# Side-chain chemistry at a nanobody interface with an SseB N-terminal domain

The site on this SseB protein N-terminal domain-containing protein from Gemmataceae poses a mixed chemical problem. Strands and a short loop lie beside a helix, presenting hydrophobic side chains, backbone groups and charges close together. A binder must cover the nonpolar surface without leaving buried polar groups unpaired.

Target sequence: MSDEIQPFVVYRIDGAQMECALWQFKDGQKALAFFLSGDAATSFKESANLGPEWKIFCPAREALLQMLKGCHEAGIGYAVLDPDLERAKRIFNIQDILSAVAE

Starting nanobody: QVQLVESVGGLVQPGDSLRLSCAASGPTYSIFATAWFRQVPGKEREFVSHIAFDGSTYYADSVEGRFTISRDSAKRTVYLQMNTLAPEDTAAYYCAAGTKWSFRLDSLKAYDSWGQGTLVTVSS

Structure prediction before any mutation:
Amino acid sequence: MSDEIQPFVVYRIDGAQMECALWQFKDGQKALAFFLSGDAATSFKESANLGPEWKIFCPAREALLQMLKGCHEAGIGYAVLDPDLERAKRIFNIQDILSAVAE
Amino acid sequence: QVQLVESVGGLVQPGDSLRLSCAASGPTYSIFATAWFRQVPGKEREFVSHIAFDGSTYYADSVEGRFTISRDSAKRTVYLQMNTLAPEDTAAYYCAAGTKWSFRLDSLKAYDSWGQGTLVTVSS
């Protein structure tokens, strides 16, 4: 197995706005949600009652890194892998991810 | 680093059409949106239209219905078809690409790569 896992994200483009689906901690902080499969992303979309304008895509590695940079600049400090509505088991600090891959 | 090369603009009469193209090179798979902006000397650069990575399009009110943005992914080229041109469309037109996720695609801050601009003049 030579390929890296490339996660899925849920997003919406509405007019001039380009949004990503966020997961919310109990304290109100927000995190980028991403998923190991399209099915997991779809299940999250349905459970969160996100409307039909929300779509799923699988960014390539570089596109994902640029998405994380954009989120961090917007004040979104975390990413969570495969969350459900109540719990996130895998939580990542975005700055730590960006620092680990920086040259 | 994405690089953008714009087509030559032109001098046209009111009511004419003109098509601009913007060819991209480099890591184009990282482009979230490509847009056209325009600037009249002495005024601020204004948004014209964008096309996002998923094909979604959006237009400034002043050009909606007259201009059409499209993309040929095989040629890595975005087009702006400008119909029913009027003297107020006279401007330098800039192609721009955004390579990071941005929450407002009509903002200059969304775009980190720019063409050199091409002049479109609509005269009587």

Every structure and outcome here comes from computational prediction, not from an assay. Numbering is sequential along each chain, rather than by an antibody scheme. Each variant edits the incumbent, the best binder so far, and is compared with it. Target residues are identified as such, and all others are the binder's.

## CDR2 and CDR3 along the strands

The Ala52→Asp, Leu105→Phe variant is predicted to bind far more weakly than the starting design. Ala52 in CDR2 grazes target Ile13, while Leu105 in CDR3 packs against target Met18 and forms a backbone hydrogen bond with target Ala16. The variant has no reliable pose, possibly because a carboxylate is costly beside isoleucine.

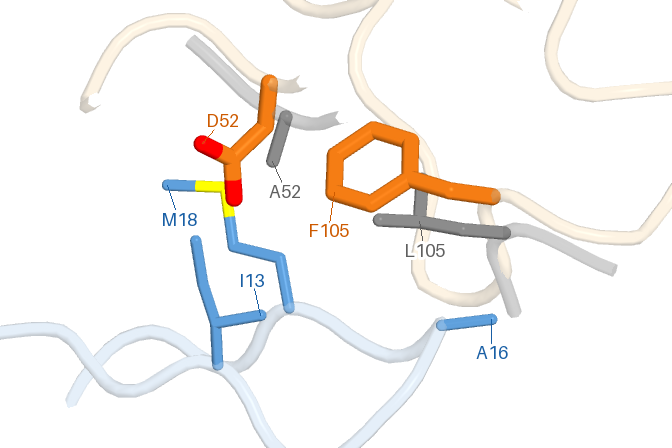
Ala52→Asp and Leu105→Phe near target Ile13, Ala16 and Met18, with old side chains gray, new ones orange and target residues blue. In every panel, a dashed line is a polar contact in that particular model; the description keeps to bonds found in a majority of the models.

Consider Phe53→Ser with Tyr58→Thr, which is predicted to worsen binding greatly. In CDR2, Phe53 covers target Tyr11, Met18 and Phe57, and Tyr58 rests on target Gly15 and Ala16. No dependable pose remains, perhaps because small hydroxyl side chains cannot replace these broad rings.

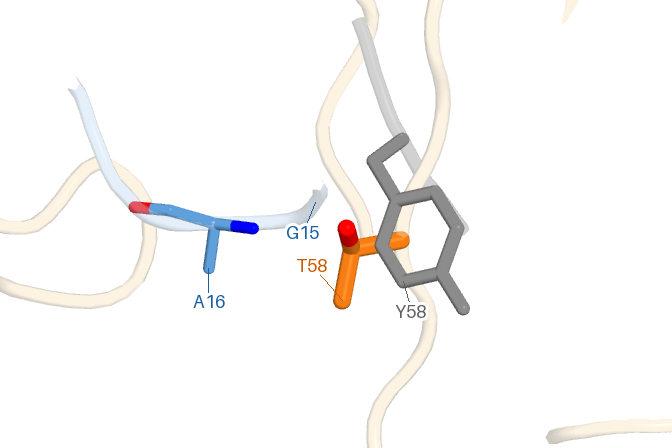
Tyr58→Thr beside target Gly15 and Ala16.

His50→Val with Ser102→Gly is expected to make a better binder. The old residues only brush the target, His50 at Gly15 and Ala16 and Ser102 at Met18, and neither replacement holds a contact. Leu105 gains packing on target Ala16, but Phe103 and Arg104 lose contacts, so the interface does not readily explain the gain. Both edits are carried forward.

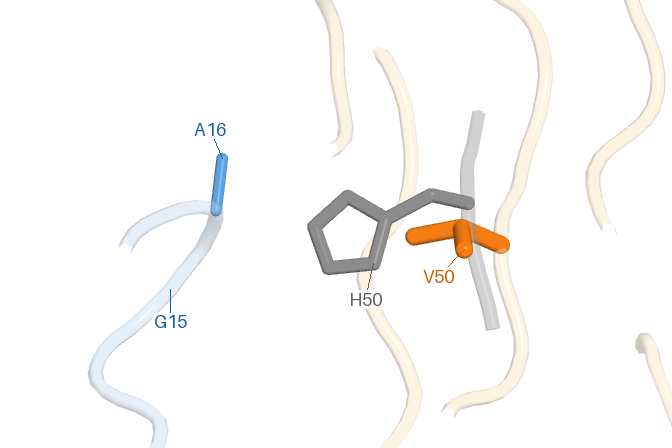
His50→Val near target Gly15 and Ala16.

With Tyr58→Ser and Arg104→Thr, predicted binding falls sharply. Thr104 packs on target Gln17, which the arginine only skims, but Ser58 hardly reaches target Gly15 and Ala16. The missing ring is the likelier cause, since glycine and alanine leave a shallow surface suited to an aromatic face.

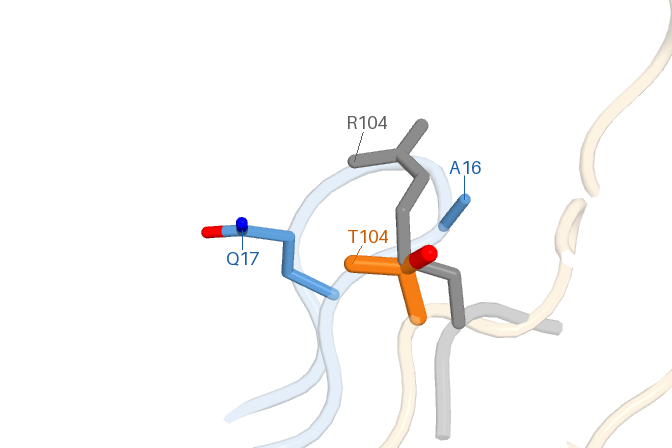
Arg104→Thr beside target Ala16 and Gln17.

For Gly102→Ala with Ser107→Glu, the prediction is improved binding. Ala102 makes glancing contact with target Met18, and position 107 has no stable contact before or after. Lys100 gains packing on target Lys69 and regains the starting design's salt bridge to target Glu73, while Phe53 replaces Phe32 against target Met18. Alanine may steady CDR3, though either edit could be responsible. This variant becomes the incumbent.

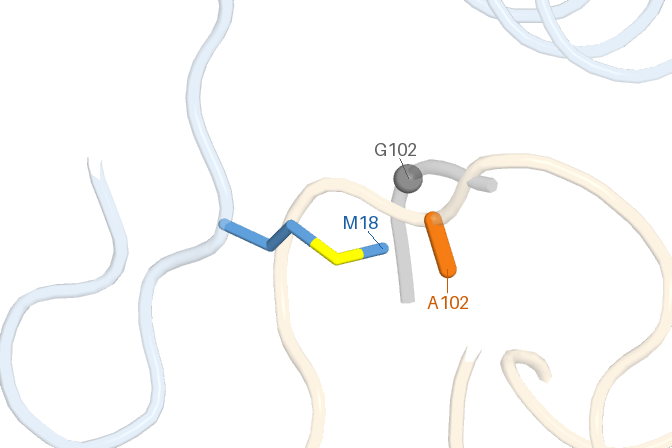
Gly102→Ala beside target Met18.

Versus the incumbent, Phe32→Tyr with Phe53→Val is expected to bind far worse. Phe32 in CDR1 lies against Ala63 and Gln66 of the target helix, and Phe53 occupies the hydrophobic patch on the strands. The model finds no convincing pose, which suggests that valine's hydrophobicity is insufficient at 53, although the hydroxyl at 32 may also interfere.

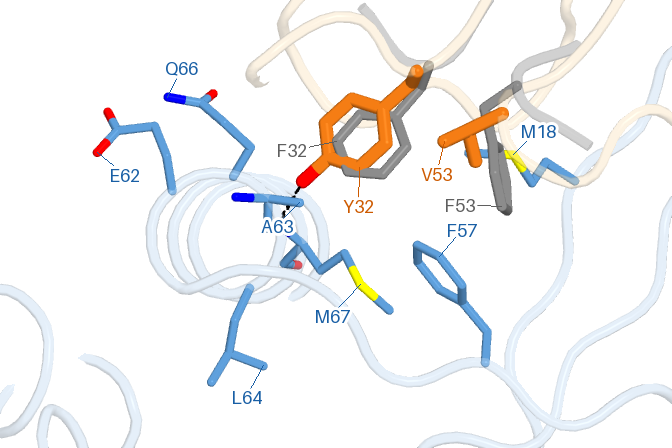
Phe32→Tyr and Phe53→Val among target Met18, Phe57, Ala63, Gln66 and Met67.

The Tyr58→Ile, Leu105→Val variant is predicted to show much weaker binding. Both original residues pack on the target loop at Ala16, and their replacement leaves the pose unresolved. Compact β-branched side chains may fit this surface poorly despite being nonpolar.

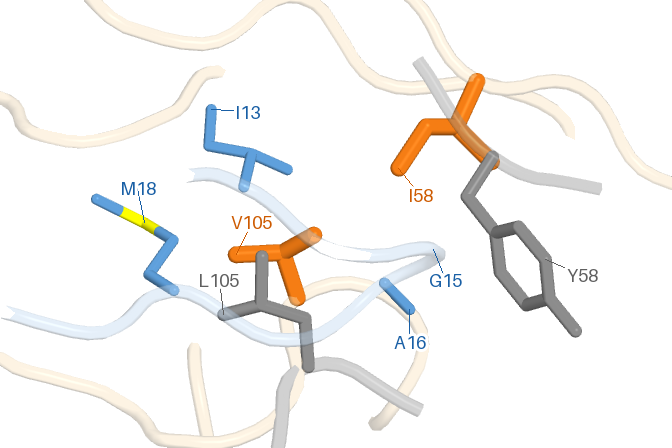
Tyr58→Ile and Leu105→Val around target Ile13, Gly15, Ala16 and Met18.

## The surface between strand and helix

Consider Thr99→Asp with Phe103→Tyr, which is expected to weaken binding severely. Position 99 stays marginal to target Gln66. In the incumbent, Phe103 pairs its backbone with target Met18 and packs against target Cys20, Cys71, Ala74 and Ile76. Tyrosine loses all of this, merely brushing target Ala16 and Met18, and its hydroxyl plausibly suits the nonpolar pocket badly.

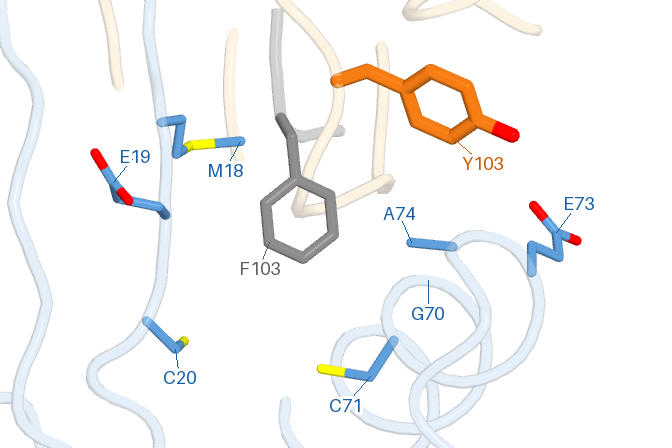
Phe103→Tyr near target Met18, Cys20, Cys71 and Ala74.

Phe53→Trp with Leu105→Gly is modelled as a far poorer binder. No trustworthy pose emerges. Tryptophan may be too large for the patch of target Tyr11, Met18 and Phe57, but glycine also removes the side chain covering target Ala16 and Met18, so the causes are inseparable.

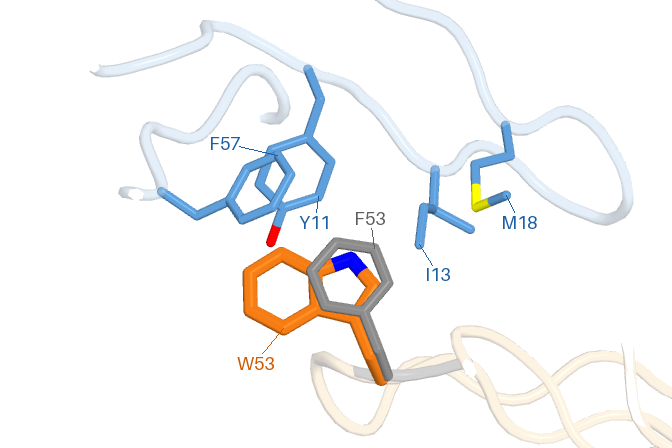
Phe53→Trp near target Tyr11, Ile13, Met18 and Phe57, with the variant laid onto the earlier design's pose.

With Thr99→Asn and Phe103→Ala, modelled binding goes down. Asn99 remains peripheral, and Ala103 keeps the backbone bond to target Met18 but vacates the pocket. Trp101 also loses its hydrogen bond to that methionine's backbone. The loss is milder than in the Tyr103 variant, hinting that an empty pocket costs less than a mismatched occupant, though the edits at 99 differ.

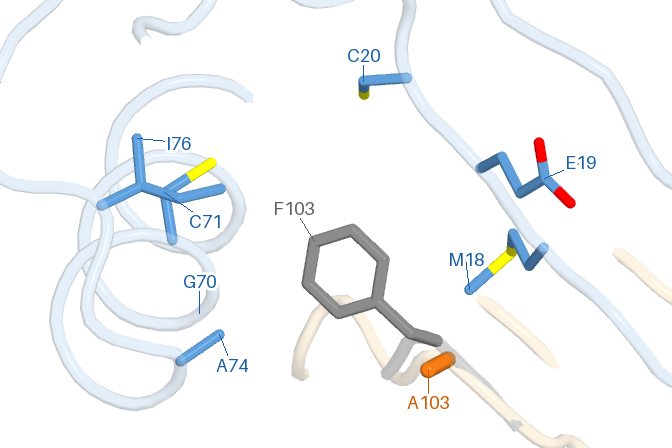
Phe103→Ala near target Met18, Cys20, Cys71, Ala74 and Ile76.

For Phe103→Tyr with Leu105→Tyr, the prediction is a large deterioration. Both backbone bonds survive, yet Tyr103 again fails to pack in the pocket, Tyr105 loses packing on target Ala16, and Lys100 loses its salt bridge. Backbone pairing alone appears insufficient.

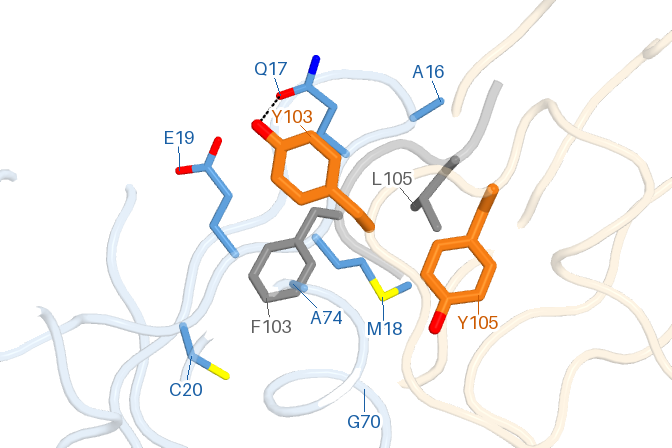
Phe103→Tyr and Leu105→Tyr near target Ala16, Met18, Cys20 and Ala74.

Versus the incumbent, Phe32→Gly with Ala102→Phe is predicted to bind worse. Phe102 now bonds to the backbone of target Met18 and reaches target Cys20, Leu22, Cys71, Ala74 and Ile76, much of the pocket used by Phe103. Gly32, however, leaves the helix, and Tyr29, Lys100 and Trp101 each lose a contact. These losses apparently outweigh the new packing.

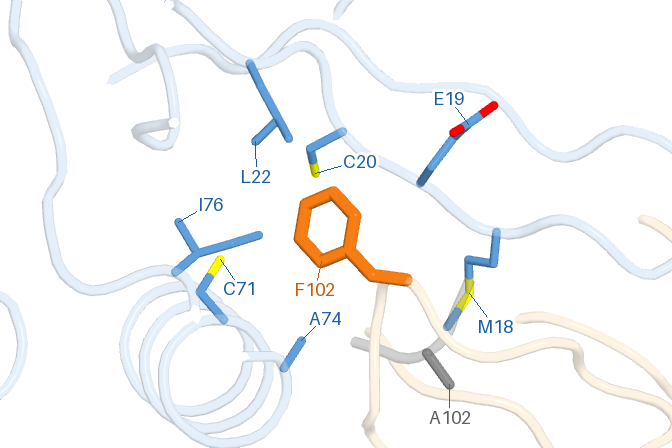
Ala102→Phe among target Met18, Cys20, Leu22, Cys71, Ala74 and Ile76, with the old binder laid onto the new pose.

The Ala52→Phe, Leu105→Phe variant is predicted to bind more weakly. Phe52 extends onto target Ile13, Ala16 and Met18, while Phe105 keeps its backbone bond but no longer packs on target Ala16. Trp101 loses its bond to target Met18, perhaps through crowding. That a pose survives with Phe105 points toward Asp52 as the larger problem in the earlier pairing.

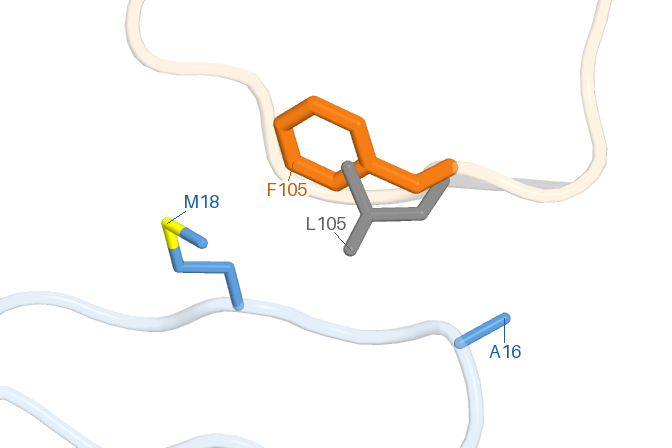
Leu105→Phe beside target Ala16 and Met18.

Consider Lys100→Arg with Ala102→Ser, which is expected to worsen binding. Arginine preserves the salt bridge to target Glu73 but not lysine's packing on target Lys69 and Glu73. Ser102 still only grazes target Met18, and Phe103 withdraws from both target cysteines. Conserving the charge seems not to guarantee the loop's fit.

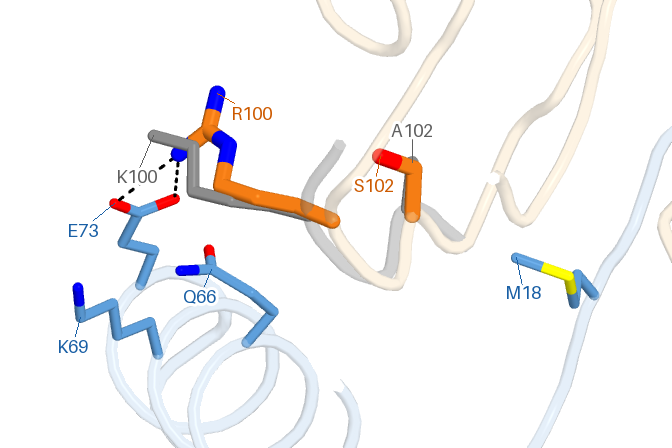
Lys100→Arg and Ala102→Ser near target Met18, Gln66, Lys69 and Glu73.

Phe103→Trp with Leu105→Met is predicted to give a poorer binder. Methionine reproduces leucine's contacts, whereas tryptophan keeps target Ala74 and Ile76 but trades the cysteines for target Glu19. The larger ring probably cannot seat as fully.

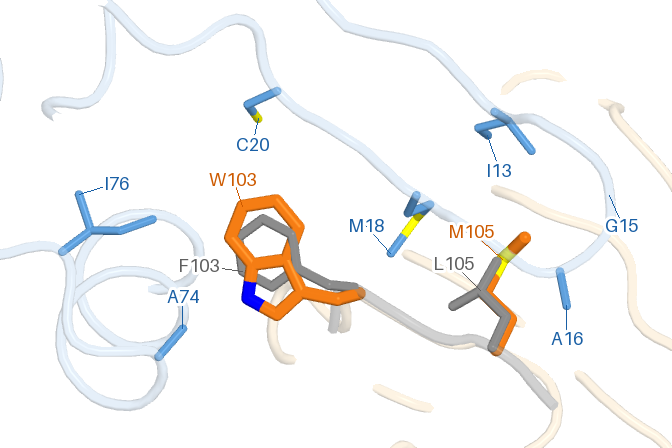
Phe103→Trp and Leu105→Met near target Ala16, Met18, Cys20, Ala74 and Ile76.

## CDR1 and the helical face

With Tyr29→Leu and Ala33→Gln, predicted binding goes up. Leucine packs on target Glu62 as tyrosine does, and Gln33 comes just within reach of target Met18. The unedited Ser30 gains a backbone hydrogen bond to target Glu62 and packing on target Ala63, suggesting that CDR1 settles closer to the helix. Neither edit is isolated, and both pass into the new incumbent.

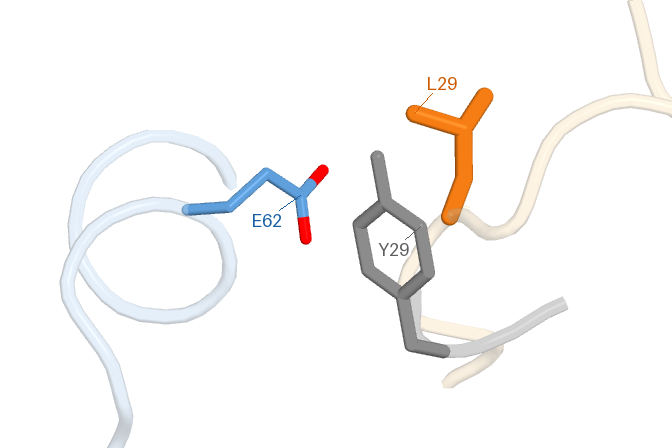
Tyr29→Leu beside target Glu62, with the old binder laid onto the new pose.

For Gln33→Val with Lys100→His, predicted binding deteriorates greatly. Val33 has no lasting contact, and Ser30 loses its hold on the helix. Histidine, shorter than lysine and mostly neutral, forfeits the salt bridge and only skims target Gln66, which plausibly loosens the helical side of the interface.

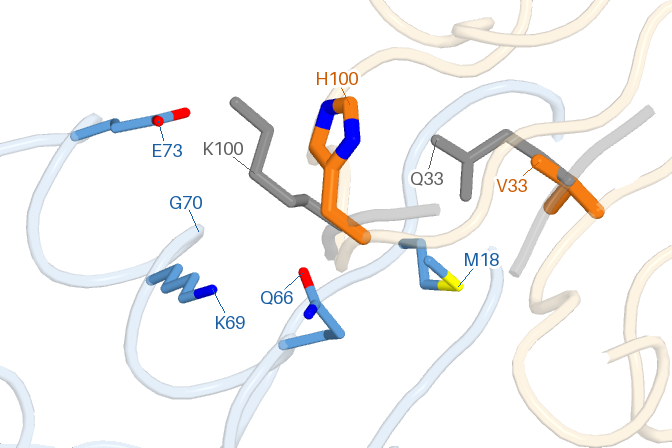
Gln33→Val and Lys100→His near target Met18, Gln66, Lys69 and Glu73.

Versus the incumbent, Lys100→Asn with Leu105→Tyr is expected to bind far worse. Asn100 offers target Glu73 a neutral hydrogen bond in place of an ion pair, and Tyr105 loses packing on target Met18. Trp101 gains helix contacts, but both it and Phe103 lose their bonds to target Met18, as though CDR3 slips from the strand.

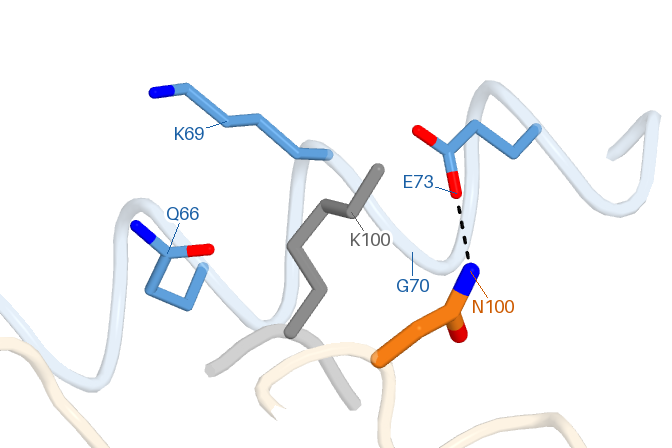
Lys100→Asn near target Gln66, Lys69, Gly70 and Glu73.

The Thr34→Met, Lys100→Gly variant is expected to show far weaker binding. Position 34 has no persistent contact in either form, while glycine removes the salt bridge and lysine's packing. Ser30 again leaves the helix. Losing the lysine is the more direct explanation, although Met34 could disturb CDR1 internally.

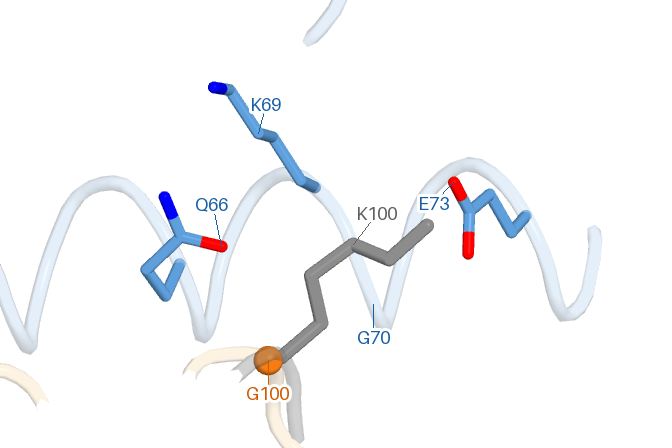
Lys100→Gly near target Gln66, Lys69, Gly70 and Glu73.

## The assembled interface

The best design overall carries Tyr29→Leu, Ala33→Gln, His50→Val, Ser102→Ala (by way of glycine) and Ser107→Glu. Its interface is modelled with confidence, and it is predicted to bind far better than the starting nanobody.

Final sequence: QVQLVESVGGLVQPGDSLRLSCAASGPTLSIFQTAWFRQVPGKEREFVSVIAFDGSTYYADSVEGRFTISRDSAKRTVYLQMNTLAPEDTAAYYCAAGTKWAFRLDELKAYDSWGQGTLVTVSS

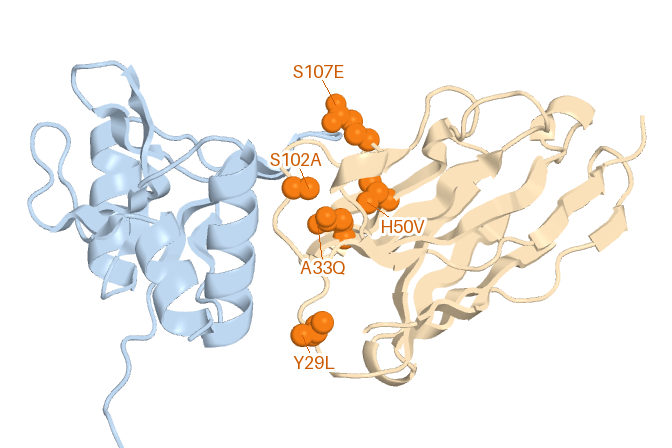
The final complex, with the target pale blue, the binder pale orange and side chains that differ from the start as orange spheres.

## What the target wants from a binder

Because the edits come in pairs, these preferences are inferences. On the strands, the predictions favor Phe53 over target Tyr11, Met18 and Phe57, and a broad ring such as Tyr58 against the target loop. CDR3 pairs its backbone with target Met18 and Ala16, with phenylalanine preferred at 103 for the nonpolar pocket and leucine at 105. Two unedited residues also contribute contacts: Trp101 spans strand and helix, and Asp54 bonds to target Tyr11 and Lys55.

Along the helix, the predictions favor a long cation at 100, preferably lysine, opposite target Glu73, together with Phe32 and a CDR1 that brings Ser30 to target Glu62. They disfavor neutral residues at 100, tyrosine at 103, a carboxylate at 52, resizing Phe53 and shrinking Tyr58. The predicted gains come from edits at the margins of the interface, with its aromatic and charged anchors retained.